# Antibody Fv variants against a Thermoprotei 4Fe-4S ferredoxin iron-sulfur binding domain protein

Target sequence: MEPRAEATRCVHCGFCEMVCPTYRLYRMRHYGPRGRLHIIANSDGLLSGEAYRSVMTCLACGACDTQCPAGIKIAEVIRGFKAELVKRALR

Starting Fv, numbered sequentially along each chain: VH: QVQLVQSGAEVKKPGSSVKVSCKASGYTFKYSPIHWVRQAPGQGLEWIGYIFPYYNYTEYNQKFKDKATITADESTNTAYMELSSLRSEDTAVYYCAREHGALDYWGQGTLVTVSS VL: DIQMTQSPSTLSASVGDRVTITCSASSSVDYVHWYQQKPGKAPKLLIYTASRRASGVPARFSGSGSGTEFTLTISSLQPDDFATYYCHQDFSYPFTFGQGTKVEVK

The two are predicted to dock like this:
Amino acid sequence: MEPRAEATRCVHCGFCEMVCPTYRLYRMRHYGPRGRLHIIANSDGLLSGEAYRSVMTCLACGACDTQCPAGIKIAEVIRGFKAELVKRALR
Amino acid sequence: QVQLVQSGAEVKKPGSSVKVSCKASGYTFKYSPIHWVRQAPGQGLEWIGYIFPYYNYTEYNQKFKDKATITADESTNTAYMELSSLRSEDTAVYYCAREHGALDYWGQGTLVTVSS
Amino acid sequence: DIQMTQSPSTLSASVGDRVTITCSASSSVDYVHWYQQKPGKAPKLLIYTASRRASGVPARFSGSGSGTEFTLTISSLQPDDFATYYCHQDFSYPFTFGQGTKVEVK
Repeated sequence: MEPRAEATRCVHCGFCEMVCPTYRLYRMRHYGPRGRLHIIANSDGLLSGEAYRSVMTCLACGACDTQCPAGIKIAEVIRGFKAELVKRALR
Repeated sequence: QVQLVQSGAEVKKPGSSVKVSCKASGYTFKYSPIHWVRQAPGQGLEWIGYIFPYYNYTEYNQKFKDKATITADESTNTAYMELSSLRSEDTAVYYCAREHGALDYWGQGTLVTVSS
Repeated sequence: DIQMTQSPSTLSASVGDRVTITCSASSSVDYVHWYQQKPGKAPKLLIYTASRRASGVPARFSGSGSGTEFTLTISSLQPDDFATYYCHQDFSYPFTFGQGTKVEVK
């Protein structure tokens, strides 16, 4: 899947946030699923600062996937995008 | 058509309490948070807190933690906010609003006036 | 707490004018929402997630920005657009609104 295209399907309803461990811990949308999807959808392939911390702190636990009304495989989208960031850092 | 209908205006004495209701229709009540926002006369908007009925989860602005209690009744699709120990500075219009992306539908507001 | 500061606080404009309102956050929020409020009425959602128009909102309303700086633009002001506008962040508790920008007739 293409992570940015899939992330754009998010309607920002927030249903996924209550089951996200990092959202519950940090109490900031940056560390929840819909915030991460927003960053990915608007990314040009590189992240720095707060946006990088948002994406990279995702535990990839998959709890949010069953809660998405749009059927987005959120963990897979975030995992795929993290893999792209890591590959760029190793080059 | 999403609709939020609030209870009517209240005039209260200092030290009393008031419970404002917000009846929702046109969507599945439990799947969207209901927020409470106040607006004192001539002032801007101030977030009080929300309830997410599906999760039975509430969150409060710390400023209002000891002032407001937010609840919901899924059997009647109604959210409530109770304000305790009322003071004159609690005089405001209180709005409920549904969250879906943002606060996309608002109730008509409930004026609570606190005077002796 | 993240403070949202709008500029200007009051704006005088004529029908047909291009109106720009700015919203500045004290720390990064990635996006804001914009609301319109007329006297005696509840706020109405105009723009969410910085740039998406809410259902039924005319195309003359647009939003942009990221991080700490956001704008709401009305490309050609109409009589119905004289109102107070608020930006809102819902990234970090407590959620906060800007102080408002009143757009009034010149």

All structures here are modeled, and every effect on binding is a prediction, not a measurement.

## CDR-H2 and CDR-L3

VH Y57D is predicted to bind far more loosely than the starting design. In CDR-H2, Y57 packs against target M18 and R24. Aspartate gives up that aromatic surface, but the variant has no reliable modeled pose, so the cause stays uncertain.

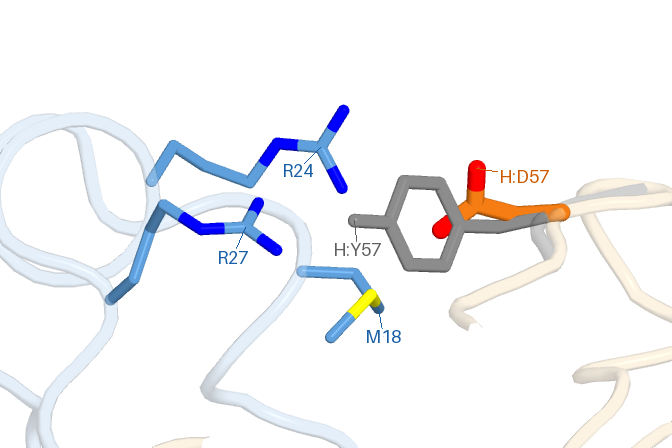
VH Y57D laid onto the earlier pose near target M18, R24 and R27, with the old side chain gray, the new one orange and target residues blue. These views use one predicted model apiece and draw its polar contacts as dashes; the text goes by what most predictions agree on, which may be fewer bonds.

The VL F95Y variant forms a tighter predicted complex and becomes the working design. In CDR-L3, F95 only grazes target R29, whereas tyrosine hydrogen-bonds to it. Packing against R29 also shifts from VL D90 to VL Y31. The added hydroxyl plausibly gives the arginine a polar partner while preserving the ring.

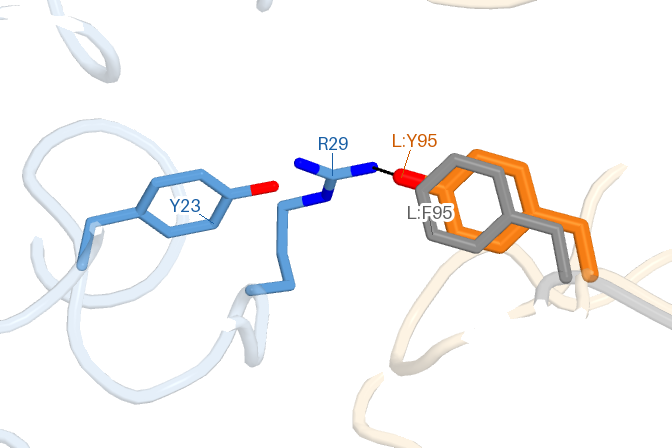
VL F95Y beside target Y23 and R29.

For VH Y55F + VH Y57H + VL Y93E, we'd expect weaker binding than the working design's. F55 still packs on target F15 and M18, but loses contact with V19 and the hydrogen bonds to Q67 and the F15 backbone. H57 stays against M18. E93 trades a hydrogen bond to target Y23 and packing on R27 for an R27 salt bridge, which may not repay the combined losses.

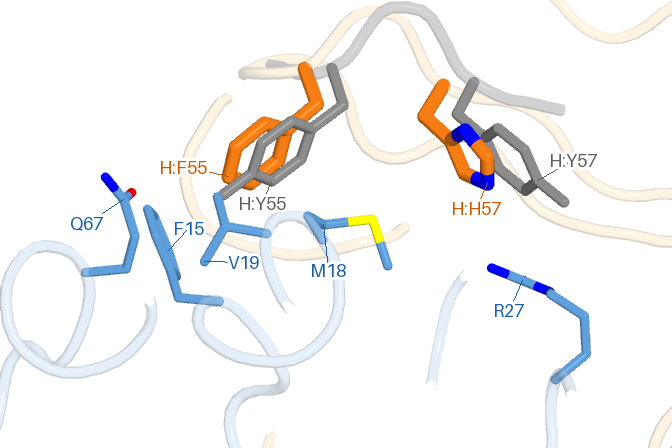
VH Y55F + Y57H near target F15, M18, V19, R27 and Q67.

VH Y50G + VH Y55S + VL Y95W loosens predicted binding greatly, and no dependable pose emerges. The edits remove a ring at the edge of target M18, shrink the tyrosine covering F15, M18 and V19, and take away R29's hydroxyl partner. Any of these could contribute.

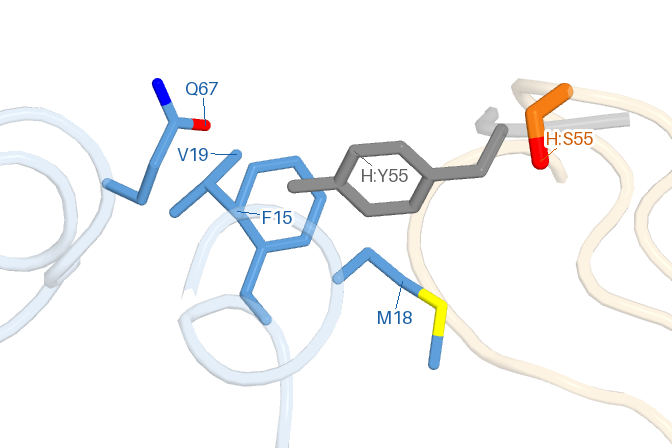
VH Y55S laid onto the earlier pose near target F15, M18, V19 and Q67.

## CDR-H1 and its neighboring loops

The complex with VH P33Y is predicted to be tighter, and the edit is carried forward. In CDR-H1, proline makes no lasting target contact. Tyrosine reaches across to hydrogen-bond with target E17 and Y23 and pack on M18. VH Y50 also bonds to Y23, and VH E99 gains a salt bridge to R29. These links appear to outweigh E99's approach to the like-charged target E17 and the loss of F15 packing by VH Y31, F52 and Y54.

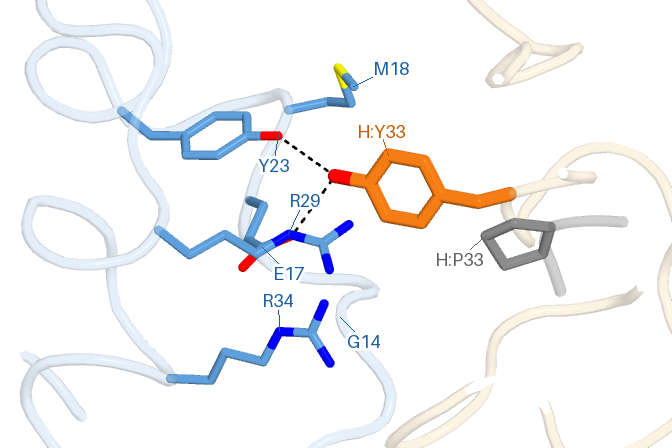
VH P33Y among target G14, E17, M18, Y23, R29 and R34.

For VH F52I + H100Y + G101A, we'd expect stronger binding, and this becomes the working design. I52 keeps the contact with target M18. In CDR-H3, Y100 adds target V11 to the C13 and F15 that histidine covered, while A101 preserves the backbone hydrogen bond to H12. VH Y31 returns to F15 and VH E99 no longer crowds E17, though VH Y33 leaves M18. Broader hydrophobic coverage may help, but no single edit can take the credit.

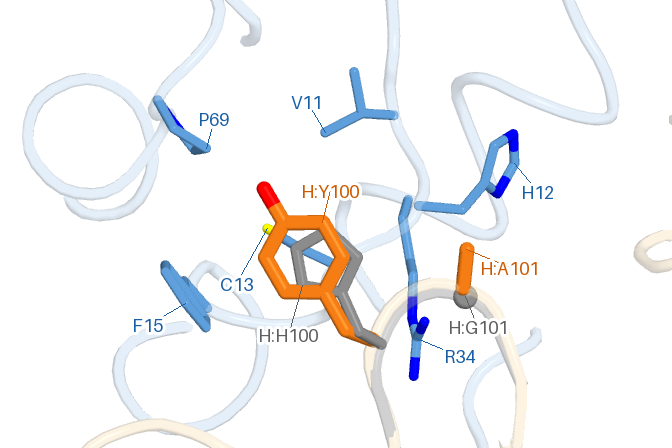
VH H100Y + G101A near target V11, H12, C13, F15, R34 and P69.

VH Y57D, on this background, is predicted to bind about like the working design and is not kept. Aspartate retains the packing on target M18 and adds a salt bridge to R27, which VH Y50 now also hydrogen-bonds. Charge pairing may offset the missing ring. Since the same edit fared so poorly in the starting design, its effect seems to depend on its surroundings.

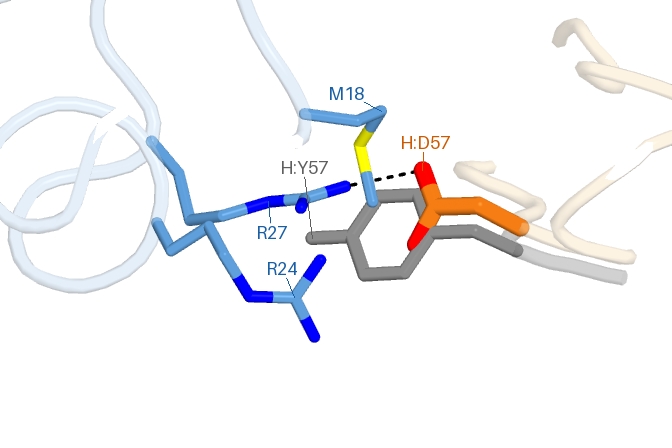
VH Y57D beside target M18, R24 and R27.

The VH Y57I + VL S92L + VL Y93N variant forms a much looser predicted complex. I57 holds on to target M18, and L92 packs on M28, which serine hardly reached. N93, however, loses the contact with R27. VL D30 also releases target H30 and VL Y48 releases H12, suggesting a wider disturbance of the light chain's fit.

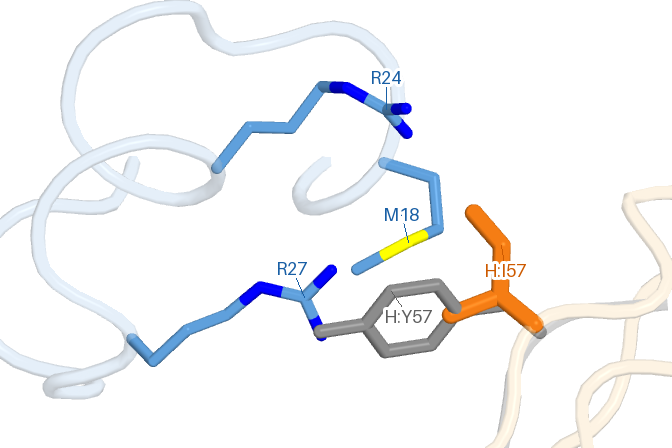
VH Y57I beside target M18, R24 and R27.

## The light-chain loops and CDR-H3

For VL Y31R, we'd expect far weaker binding. This CDR-L1 tyrosine rests against target H38. Arginine loses that contact and puts positive charge near target R29 and R34, so repulsion is a likely cause. The VL D30 contacts with H30 and the VL Y48 contact with H12 disappear too.

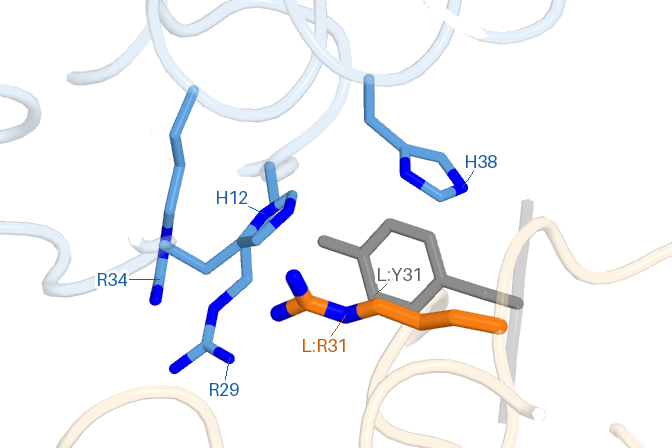
VL Y31R near target H12, R29, R34 and H38.

VH Y57H + VH A101D + VL Y95F sharply loosens predicted binding. H57 still packs on target M18, and F95 packs on R29 as Y95 now does. D101 loses the backbone hydrogen bond to H12 and only brushes it and V11. Target Y23 swaps its bond with VH Y33 for one with VL Y93. Aspartate may fit poorly so close to the target backbone, though its effect is not isolated.

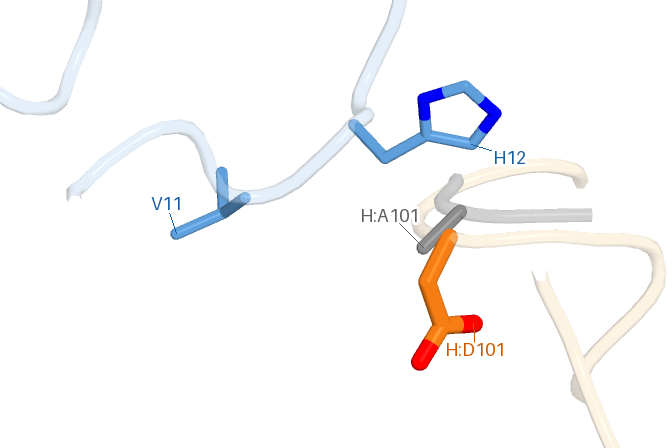
VH A101D beside target V11 and H12.

The complex with VH A101T + VL T49D + VL R52K is predicted to be much looser. T101 also forfeits the backbone bond to target H12. In CDR-L2, D49 packs on target H38 instead of H12, and K52 lacks arginine's hydrogen bond to the C10 backbone. VL Y48 and D30 lose their histidine contacts as well. Several anchors on the target's C10–H12 stretch go at once, which could explain the drop.

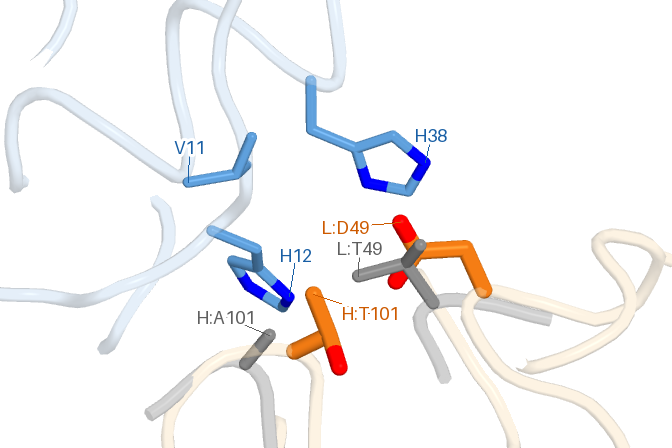
VH A101T + VL T49D near target V11, H12 and H38.

For VL F91D, we'd expect far weaker binding. The CDR-L3 phenylalanine packs on target M28 and H30, while aspartate scarcely reaches either, or R29. New light-chain contacts form at target G35 and H38, but the VH Y50 bond to Y23 is lost. This site seems to need nonpolar bulk, even with an arginine close by.

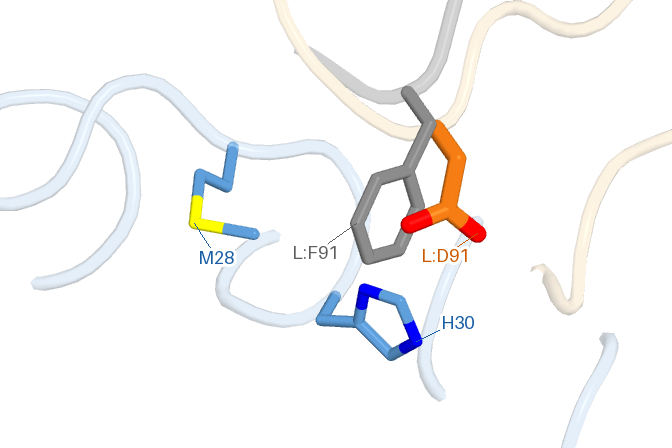
VL F91D beside target M28 and H30.

VH Y33G + VH A101V + VL Y48I is predicted to bind far more loosely. Glycine removes the hydrogen bonds to target E17 and Y23. V101 packs on H12 and C13 but loses the backbone bond, and I48 no longer holds H12. The VH E99 salt bridge to R29 also goes. The few new light-chain contacts apparently cannot compensate.

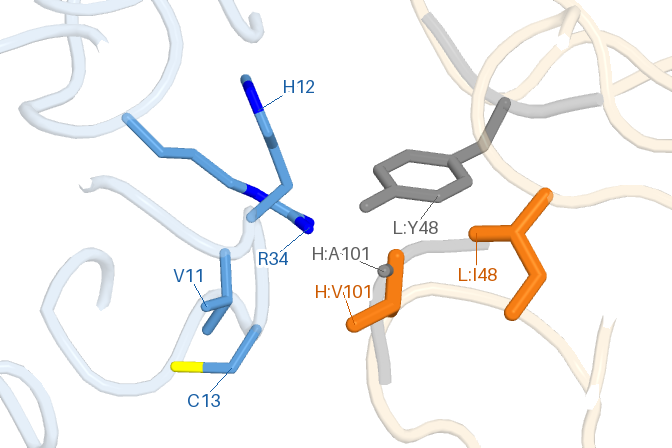
VH A101V + VL Y48I near target V11, H12, C13 and R34.

The VH S32W + VH Y57L + VL T49Q variant has much weaker predicted binding and no trustworthy pose. Previously, S32 skimmed target F15, Y57 packed on M18 and T49 packed on H12. The larger tryptophan or glutamine might crowd the interface, but there are no contacts to confirm it.

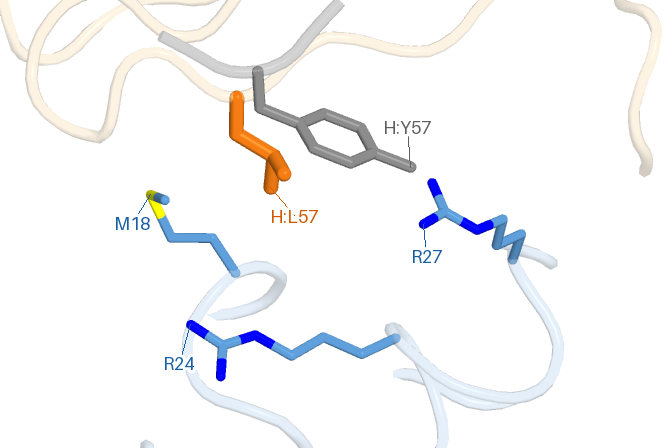
VH Y57L laid onto the earlier pose near target M18, R24 and R27.

## The edges at target H12 and H30

For VL Y48F, we'd expect binding on par with the working design, which stays unchanged. Either ring at this framework position packs on target H12, so the hydroxyl appears dispensable.

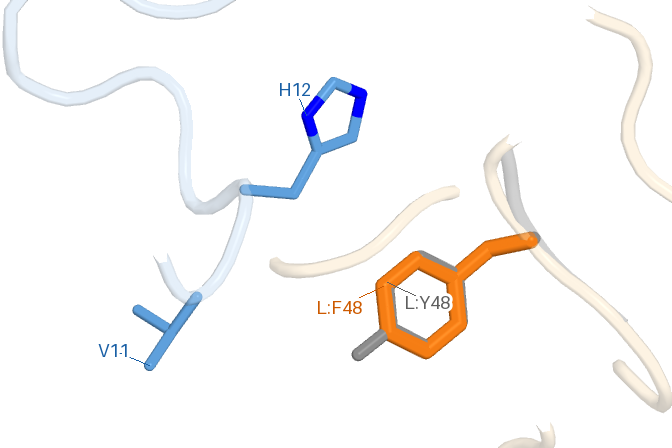
VL Y48F beside target V11 and H12.

VL D30S loosens predicted binding and is set aside. In CDR-L1, aspartate both hydrogen-bonds to and packs on target H30. Serine keeps only the hydrogen bond, suggesting that aspartate's extra surface, and perhaps its charge, matters.

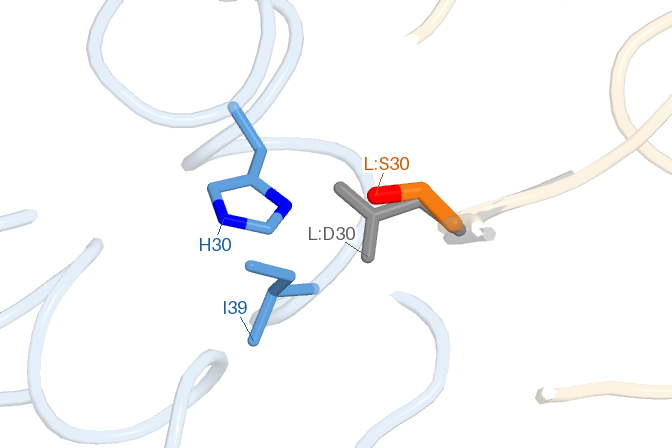
VL D30S near target H30 and I39.

## What the target favors

The best design carries VH P33Y + F52I + H100Y + G101A and VL F95Y. It has a confidently modeled interface and is predicted to bind far better than the start.

Final sequence: VH: QVQLVQSGAEVKKPGSSVKVSCKASGYTFKYSYIHWVRQAPGQGLEWIGYIIPYYNYTEYNQKFKDKATITADESTNTAYMELSSLRSEDTAVYYCAREYAALDYWGQGTLVTVSS VL: DIQMTQSPSTLSASVGDRVTITCSASSSVDYVHWYQQKPGKAPKLLIYTASRRASGVPARFSGSGSGTEFTLTISSLQPDDFATYYCHQDFSYPYTFGQGTKVEVK

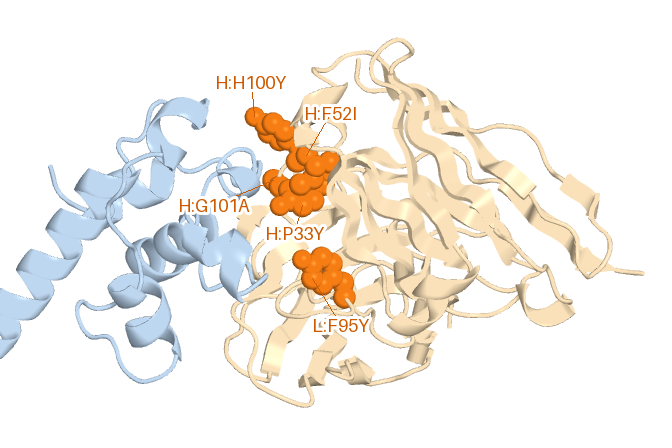
The final complex, with the target pale blue, the binder pale orange and the side chains that differ from the start as orange spheres.

The predictions favor tyrosine at VH 33 to bond with target E17 and Y23, and at VL 95 beside R29. They favor aromatic rings at VL 91 against M28 and H30 and at VL 31 against H38, with aspartate at VL 30 for H30. Either tyrosine or phenylalanine serves at VL 48 against H12.

In the best model, VH Y31 and Y100 cover target F15, and VH I52, Y55 and Y57 cover M18. Position 57 tolerates aspartate only in the later background. Acidic VH E59, VH E99 and VL D90 pair with the target arginines R27, R29 and R34.

The predictions argue against positive charge near R29 and R34, and against trading the VL 91 ring for an acid. They also suggest keeping VH 101 small: glycine and alanine hold the backbone bond to target H12, while every larger residue tried loses it, though always alongside other edits.